Scientist: The target is a Holliday junction resolvase, an enzyme that cuts four-way DNA junctions. Where does our 80-residue minibinder sit on it?

Target: MNSRQKGAAGERELARKLRDLGYDCRRGQQYSGANGDADVVGLPGIHIECKRVERLCIEDAIAQAKRDAREGEMPVVMHRKNHCEWLVTMPLDQWIEIYREWEAG

Starting binder: DAALQRRHRARLFRLLRRYGLFLDELRGFKERVGEKEEKKKKGKPLSEEEKETIEPIAANYALRGARLRRRIARAAAAVQ

A model of the two together, with the target as the first chain:
């Protein structure tokens, strides 16, 4: 399976996981004017880069997410290795904005 | 003080904008569900599998809406 086939399968897997968690998510398939679609769409305000890989360079993945995010979107990398749970990595400054909203109730 | 009130107003504005985006998202979801039901009108309702996919999303919209409305009410009170 080449990297594009693995990428597409990973994106379907992530979208299904997010749907099970209550968000209407699906693979991104539309052109954007300046940047491509997020790998998975349907999580409002979030730009998702999906990495279903055994070895991840997180800095490169975050840089990609930052470049591709639209104005006002938070860039995140959602990633998983075989036999592991899905993880989310994001810039600290973005995470603290989520924390402030959560703490405020 | 003035700085505190500016933060309260900014929070209220962000929550109101989030609620508008939430309503747009909910409308999109309802439209996609309605399209599935129309394609099924040739004699069959949604399958149990289709219902099992839709139900958690619909339930989550209800919880998210209620939480946003509560947070907006609290934020508005802080400005007043």
């Amino acid at each position: 399976m080449n990297s594009r086939q693995k990428g597409a399968a990973g994106e379907r897997e992530l979208a299904r996981k997010l749907r099970d968690l209550g968000y209407d998510c699906r693979r991104g398939q539309q052109y954007s004017g300046a940047n491509g679609d997020a790998d998975v769409v349907g999580l409002p305000g979030i730009h998702i880069e999906c990495k279903r890989v055994e070895r991840l360079c997180i800095e490169d993945a975050i840089a990609q997410a930052k470049r591709d995010a639209r104005e006002g979107e938070m860039p995140v990398v959602m990633h998983r290795k075989n036999h592991c749970e899905w993880l989310v990595t994001m810039p600290l400054d973005q995470w603290i904005e989520i924390y402030r909203e959560w703490e405020a109730g | 003080d003035a700085a505190l009130q500016r933060r309260h107003r900014a929070r209220l504005f962000r929550l109101l904008r989030r609620y508008g985006l939430f309503l747009d998202e909910l409308r999109g979801f309802k439209e996609r569900v309605g399209e599935k039901e129309e394609k099924k009108k040739k004699g069959k309702p949604l399958s149990e599998e289709e219902k099992e996919t839709i139900e958690p999303i619909a339930a989550n919209y209800a919880l998210r809406g209620a939480r946003l409305r509560r947070r907006i009410a609290r934020a508005a009170a802080a400005v007043q």

Colleague: Two binder helices lie across the target's loop from G22 to R26, its neighbouring P44, and its helical E101. Every structure and change in binding here is computed, with no measurement to confirm it. Each step makes replacements in the best binder so far, the baseline.

Scientist: Does the N60I variant hold on to the target more tightly?

Colleague: Seemingly not; its predicted grip loosens. N60, on binder helix 2, hydrogen-bonds to the backbone of target G22. Isoleucine's side chain cannot do that, and the variant has no reliable placement.

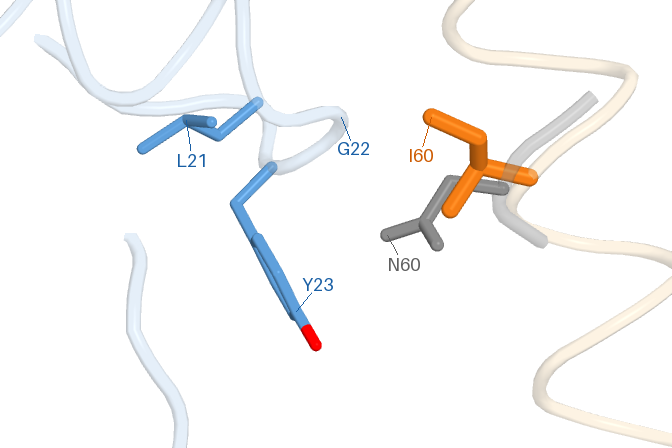
N60I beside target L21, G22 and Y23, with the old side chain gray, the new one orange and target residues blue. Only one of the repeated predictions is pictured each time, with dashes for its possible hydrogen bonds; the description keeps to bonds found in a majority of the models.

Scientist: How does R64G compare with the baseline?

Colleague: It probably underperforms. R64 on helix 2 rests against target Y23. Glycine removes that side chain and may weaken the helix, and the binding mode becomes uncertain.

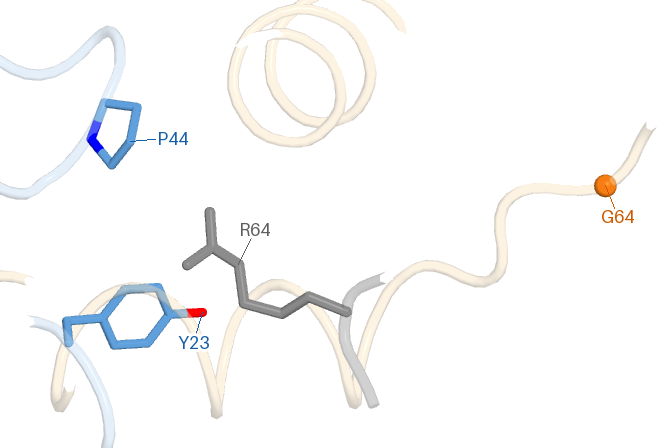
R64G, overlaid on the earlier pose, near target Y23 and P44.

Scientist: Does I57N raise binding?

Colleague: It is predicted to lower it. I57 on helix 2 nestles against target R19, G22, Y23 and D24. Polar asparagine presumably suits that spot poorly, and no convincing complex emerges.

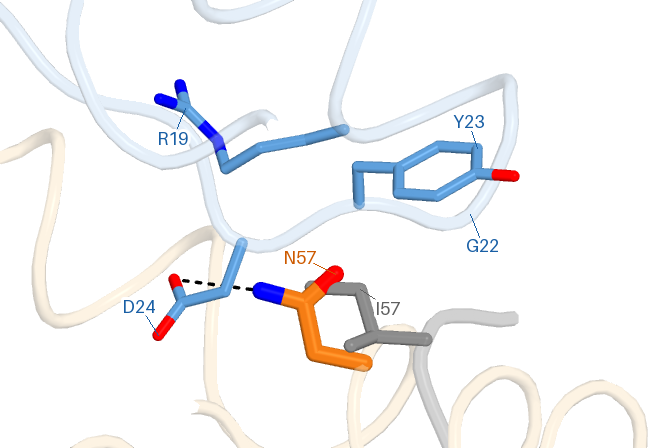
I57N with target R19, G22, Y23 and D24.

Scientist: Is R14W with R64K an improvement?

Colleague: No, a predicted regression. R14 on helix 1 forms a salt bridge with target E101, while binder R64 meets target Y23. The variant's position is unclear, so I cannot separate the effects.

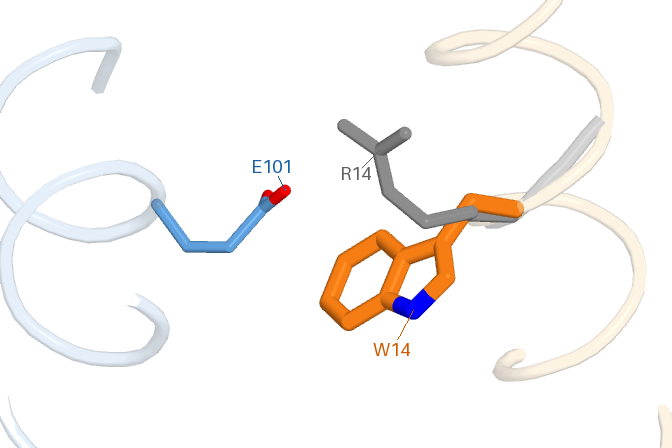
R14W, overlaid on the earlier pose, near target E101.

Scientist: Could P56R with R71K give a tighter hold?

Colleague: Yes, a far tighter predicted hold, and both enter the baseline. On helix 2, P56 only grazes the target, whereas R56 lies against target D20 and G22. Removing proline may also steady the helix. K71 merely brushes target E101 and G105, giving up R71's salt bridge, while binder E25 gains one with target R26. Neither replacement earns the credit alone.

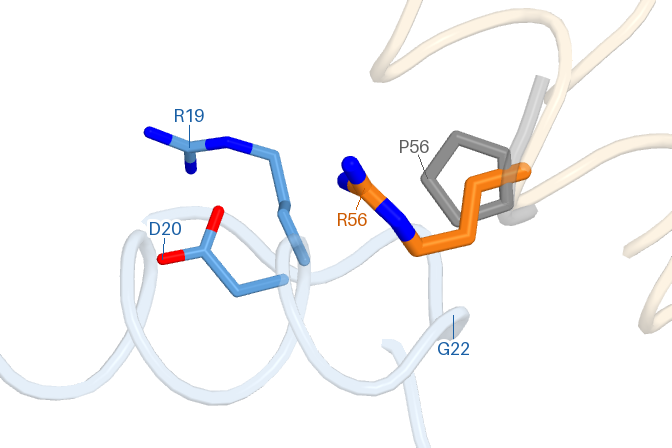
P56R with target R19, D20 and G22.

Scientist: Does the variant with L21Q and F29Q hold on more tightly?

Colleague: Seemingly not; its modelled grip loosens greatly. On helix 1, position 21 loses its light touch on target P44 and G45, though Q29 still meets target D24. The binder's E25 bridge disappears, as does some packing by its R56 and I57. The two hydrophobic side chains may help seat the binder.

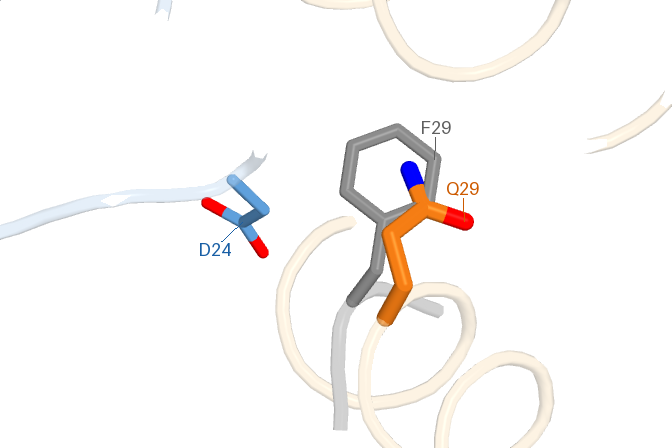
F29Q beside target D24.

Scientist: How does R56Y with R74N fare?

Colleague: It probably falls far below the baseline. Y56 keeps the arginine's neighbours and adds target L21, and binder K71 hydrogen-bonds to the backbone of target G105. Position 74 on helix 2 loses only a faint touch on that glycine. These contacts don't explain the drop.

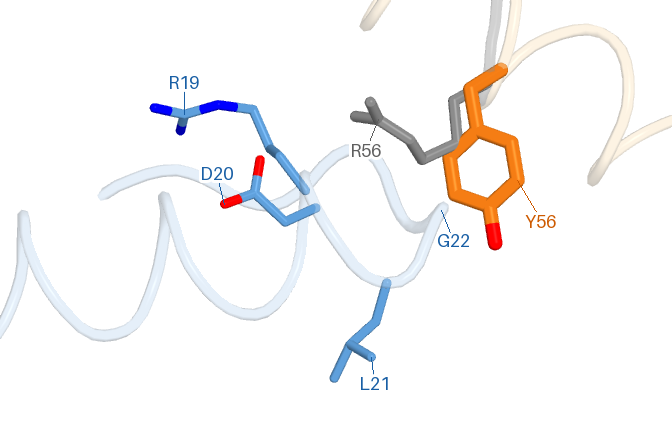
R56Y with target R19, D20, L21 and G22.

Scientist: Do R11A and I57V together raise binding?

Colleague: They lower predicted binding sharply. Alanine removes a helix 1 salt bridge to target E101, and the shorter valine no longer reaches target R19. Binder E25 also loses its bridge. Any of these losses could contribute.

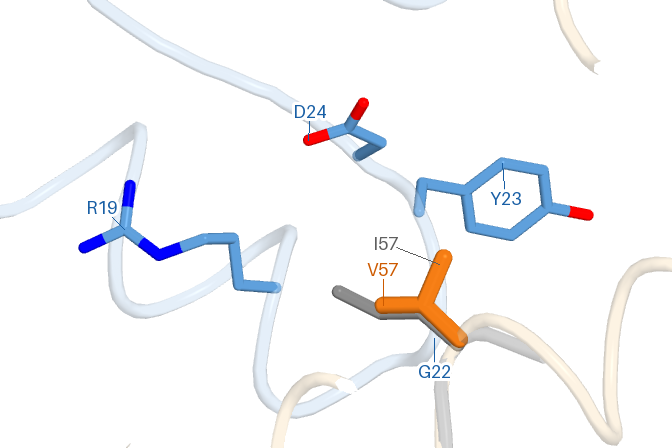
I57V with target R19, G22, Y23 and D24.

Scientist: Is I57Y with R74N an improvement?

Colleague: No, a large predicted regression, without a dependable pose. Tyrosine may be too bulky for isoleucine's place against the target loop, but R74N could share the blame.

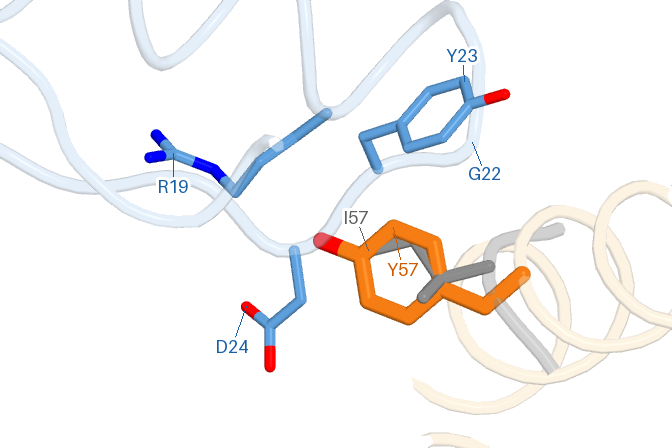
I57Y with target R19, G22, Y23 and D24.

Scientist: Could E25H give a tighter hold?

Colleague: Yes, a tighter computed hold, so it joins the baseline. This helix 1 position keeps its packing against target G42 and P44, but trades the salt bridge with target R26 for a hydrogen bond to the G42 backbone. A ring that both packs and bonds may suit this loop better than a charge.

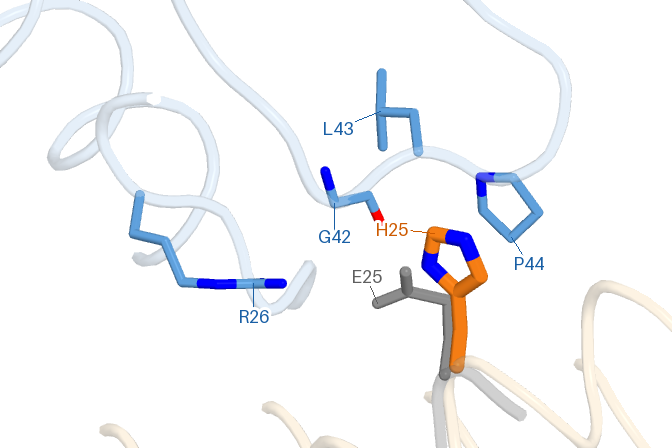
E25H with target R26, G42, L43 and P44.

Scientist: Does the variant with N60H and R64V grip more tightly?

Colleague: Seemingly not; its predicted grip is much looser. H60 hydrogen-bonds to target Y23 instead of the G22 backbone, and V64 loses contact with that tyrosine. A new bond from binder K71 to the backbone of target G105 apparently cannot compensate.

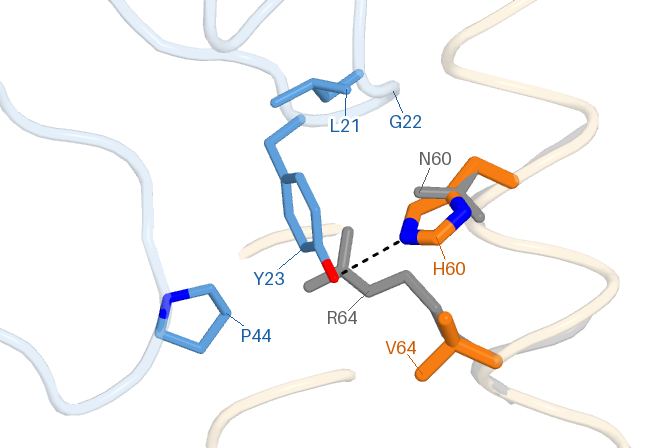
N60H and R64V with target L21, G22, Y23 and P44.

Scientist: How does Y61R with K71E compare?

Colleague: It probably underperforms by a wide margin. In the current baseline, Y61 on helix 2 skims target D24, and K71 forms a salt bridge with target E101. Reversing that lysine's charge could cause repulsion, but with two replacements and no trustworthy pose, the cause stays open.

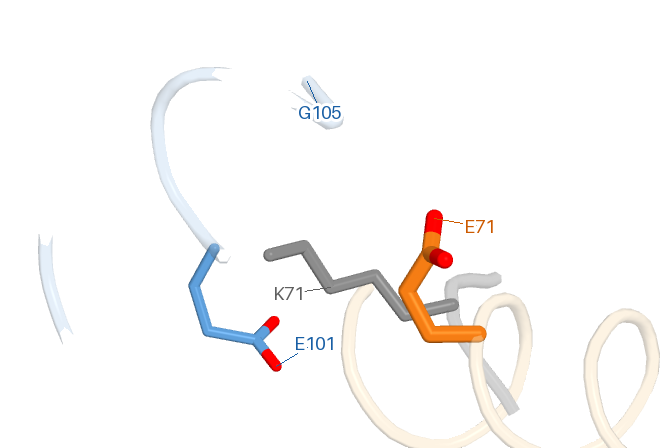
K71E with target E101 and G105.

Scientist: Does R7Y raise binding?

Colleague: It doesn't; predicted binding is about flat, and the baseline stays. Neither side chain at this helix 1 position keeps in contact with the target.

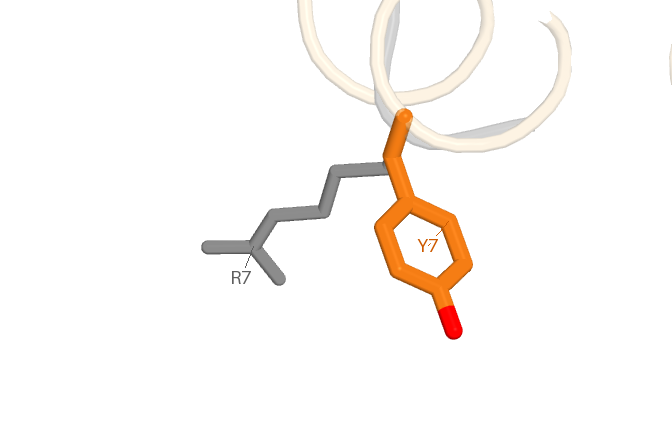
R7Y, with no target residue close enough to draw.

Scientist: Is F29K an improvement?

Colleague: No, a large computed regression. F29 lies against target D24, so lysine might look like a natural partner, yet the variant finds no clear placement. The ring's packing seems more useful than an opposite charge.

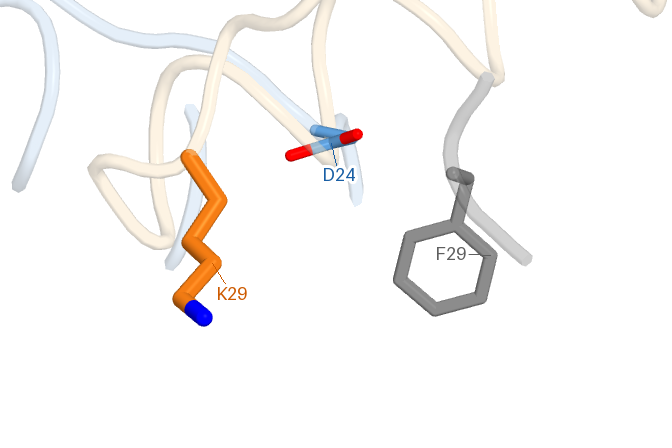
F29K, overlaid on the earlier pose, beside target D24.

Scientist: Could F22R tighten the hold?

Colleague: No, a far looser hold is predicted, with an uncertain pose. F22 on helix 1 only brushes target P44, which hardly explains so large a loss. Perhaps the ring supports the binder's own structure.

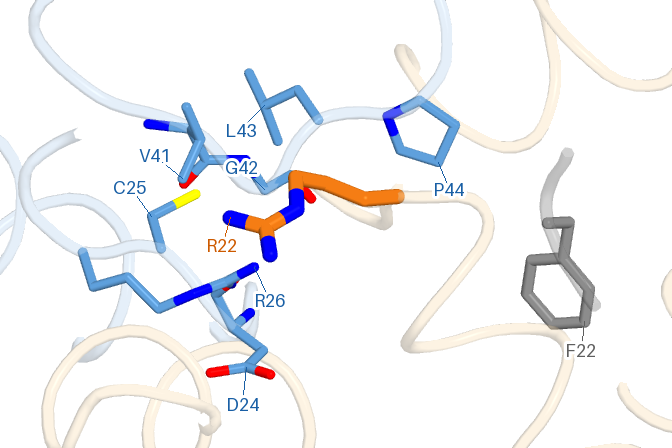
F22R, overlaid on the earlier pose, near target D24 to R26 and V41 to P44.

Scientist: Does the N60Y variant hold on more tightly?

Colleague: Seemingly not; its modelled grip weakens greatly. Tyrosine presses against target L21 and G22 but loses the backbone hydrogen bond. Extra bulk appears to be no substitute.

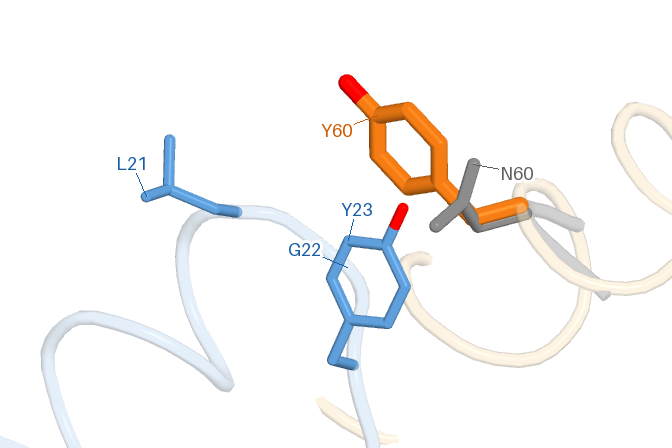
N60Y with target L21, G22 and Y23.

Scientist: How does R7Y with R18F compare?

Colleague: It probably outperforms the baseline, and both are kept. Position 18 on helix 1 exchanges a salt bridge with target E101 for packing against target P44, and aromatic rings often pair well with proline. Y7 grazes target R100 and A104, while binder K71 gains packing against target E101. Since R7Y alone is neutral, R18F is the likelier driver, though they may cooperate.

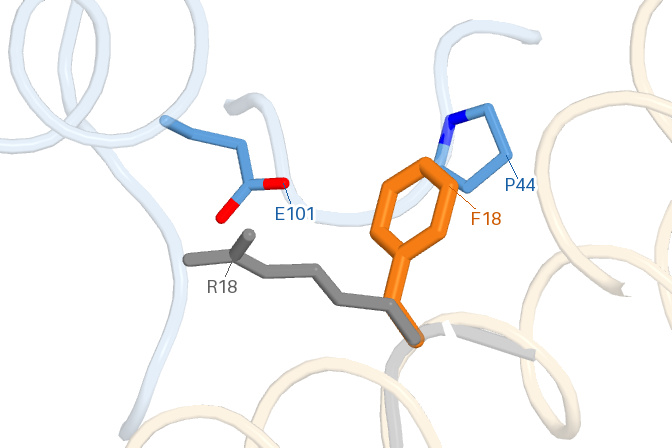
R18F with target P44 and E101.

Scientist: Do N60L and R74N raise binding?

Colleague: They are expected to lower it. Position 60 loses its backbone bond to target G22, and position 74 loses the one it now makes to target G105. Binder R56 and I57 also shed packing. A new bond from binder R17 to the backbone of target G72 seems insufficient.

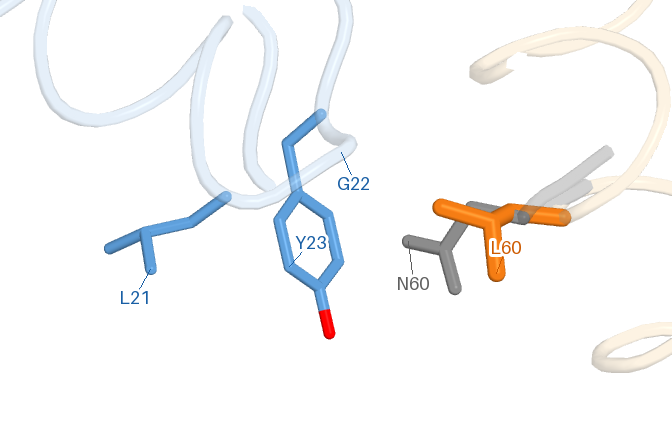
N60L with target L21, G22 and Y23.

Scientist: Is T53I with N60R an improvement?

Colleague: No, a predicted regression. On helix 2, I53 reaches target R16 as well as R19, R60 lies against target G22 and Y23, and binder R56 bonds to the backbone of target D20. Losing N60's hydrogen bond again may outweigh those additions.

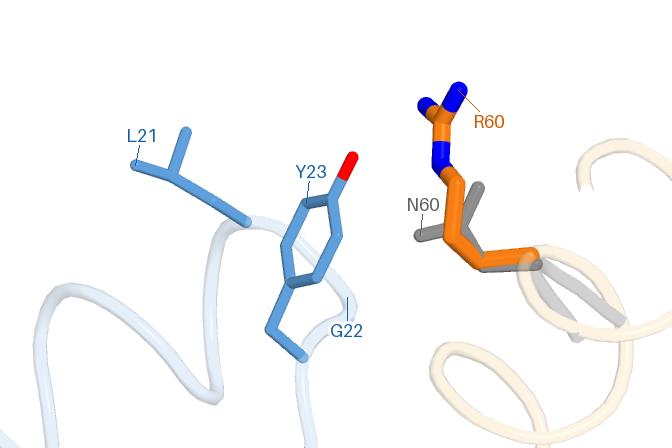
N60R with target L21, G22 and Y23.

Scientist: Which design is best overall?

Colleague: The one carrying R7Y, R18F, E25H, P56R and R71K. It is predicted to bind far better than the start, with a confidently modelled interface.

Its sequence: DAALQRYHRARLFRLLRFYGLFLDHLRGFKERVGEKEEKKKKGKPLSEEEKETIERIAANYALRGARLRRKIARAAAAVQ

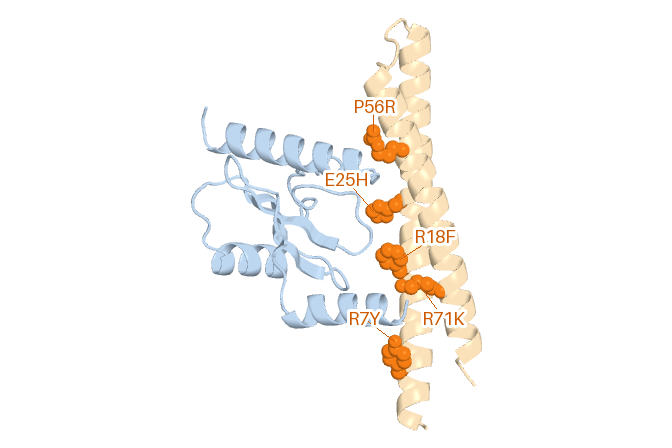
The final complex, target pale blue and binder pale orange, with side chains that differ from the start as orange spheres.

Scientist: So what does this target want from a binder?

Colleague: The predictions favor a close fit to its loops, with hydrogen bonds to their backbone. On binder helix 2, that means a compact hydrophobic I57 against target R19 and G22 to D24, N60's small amide bonding to target G22, and a long R64 against target Y23. Binder R56, favored together with K71, covers target D20 and G22.

On helix 1, they favor rings: F18 on target P44, H25 bonding to target G42, F29 on target D24, and F22 left in place. Basic binder residues complete the interface, with R32 pairing with target D24, R11 and K71 with target E101, and R74 bonding to target G105.

They argue against replacing binder I57 or N60, trimming R64, or putting a positive charge at 22 or 29. Added contacts alone promise little, and a salt bridge can be worth trading for a ring that fits.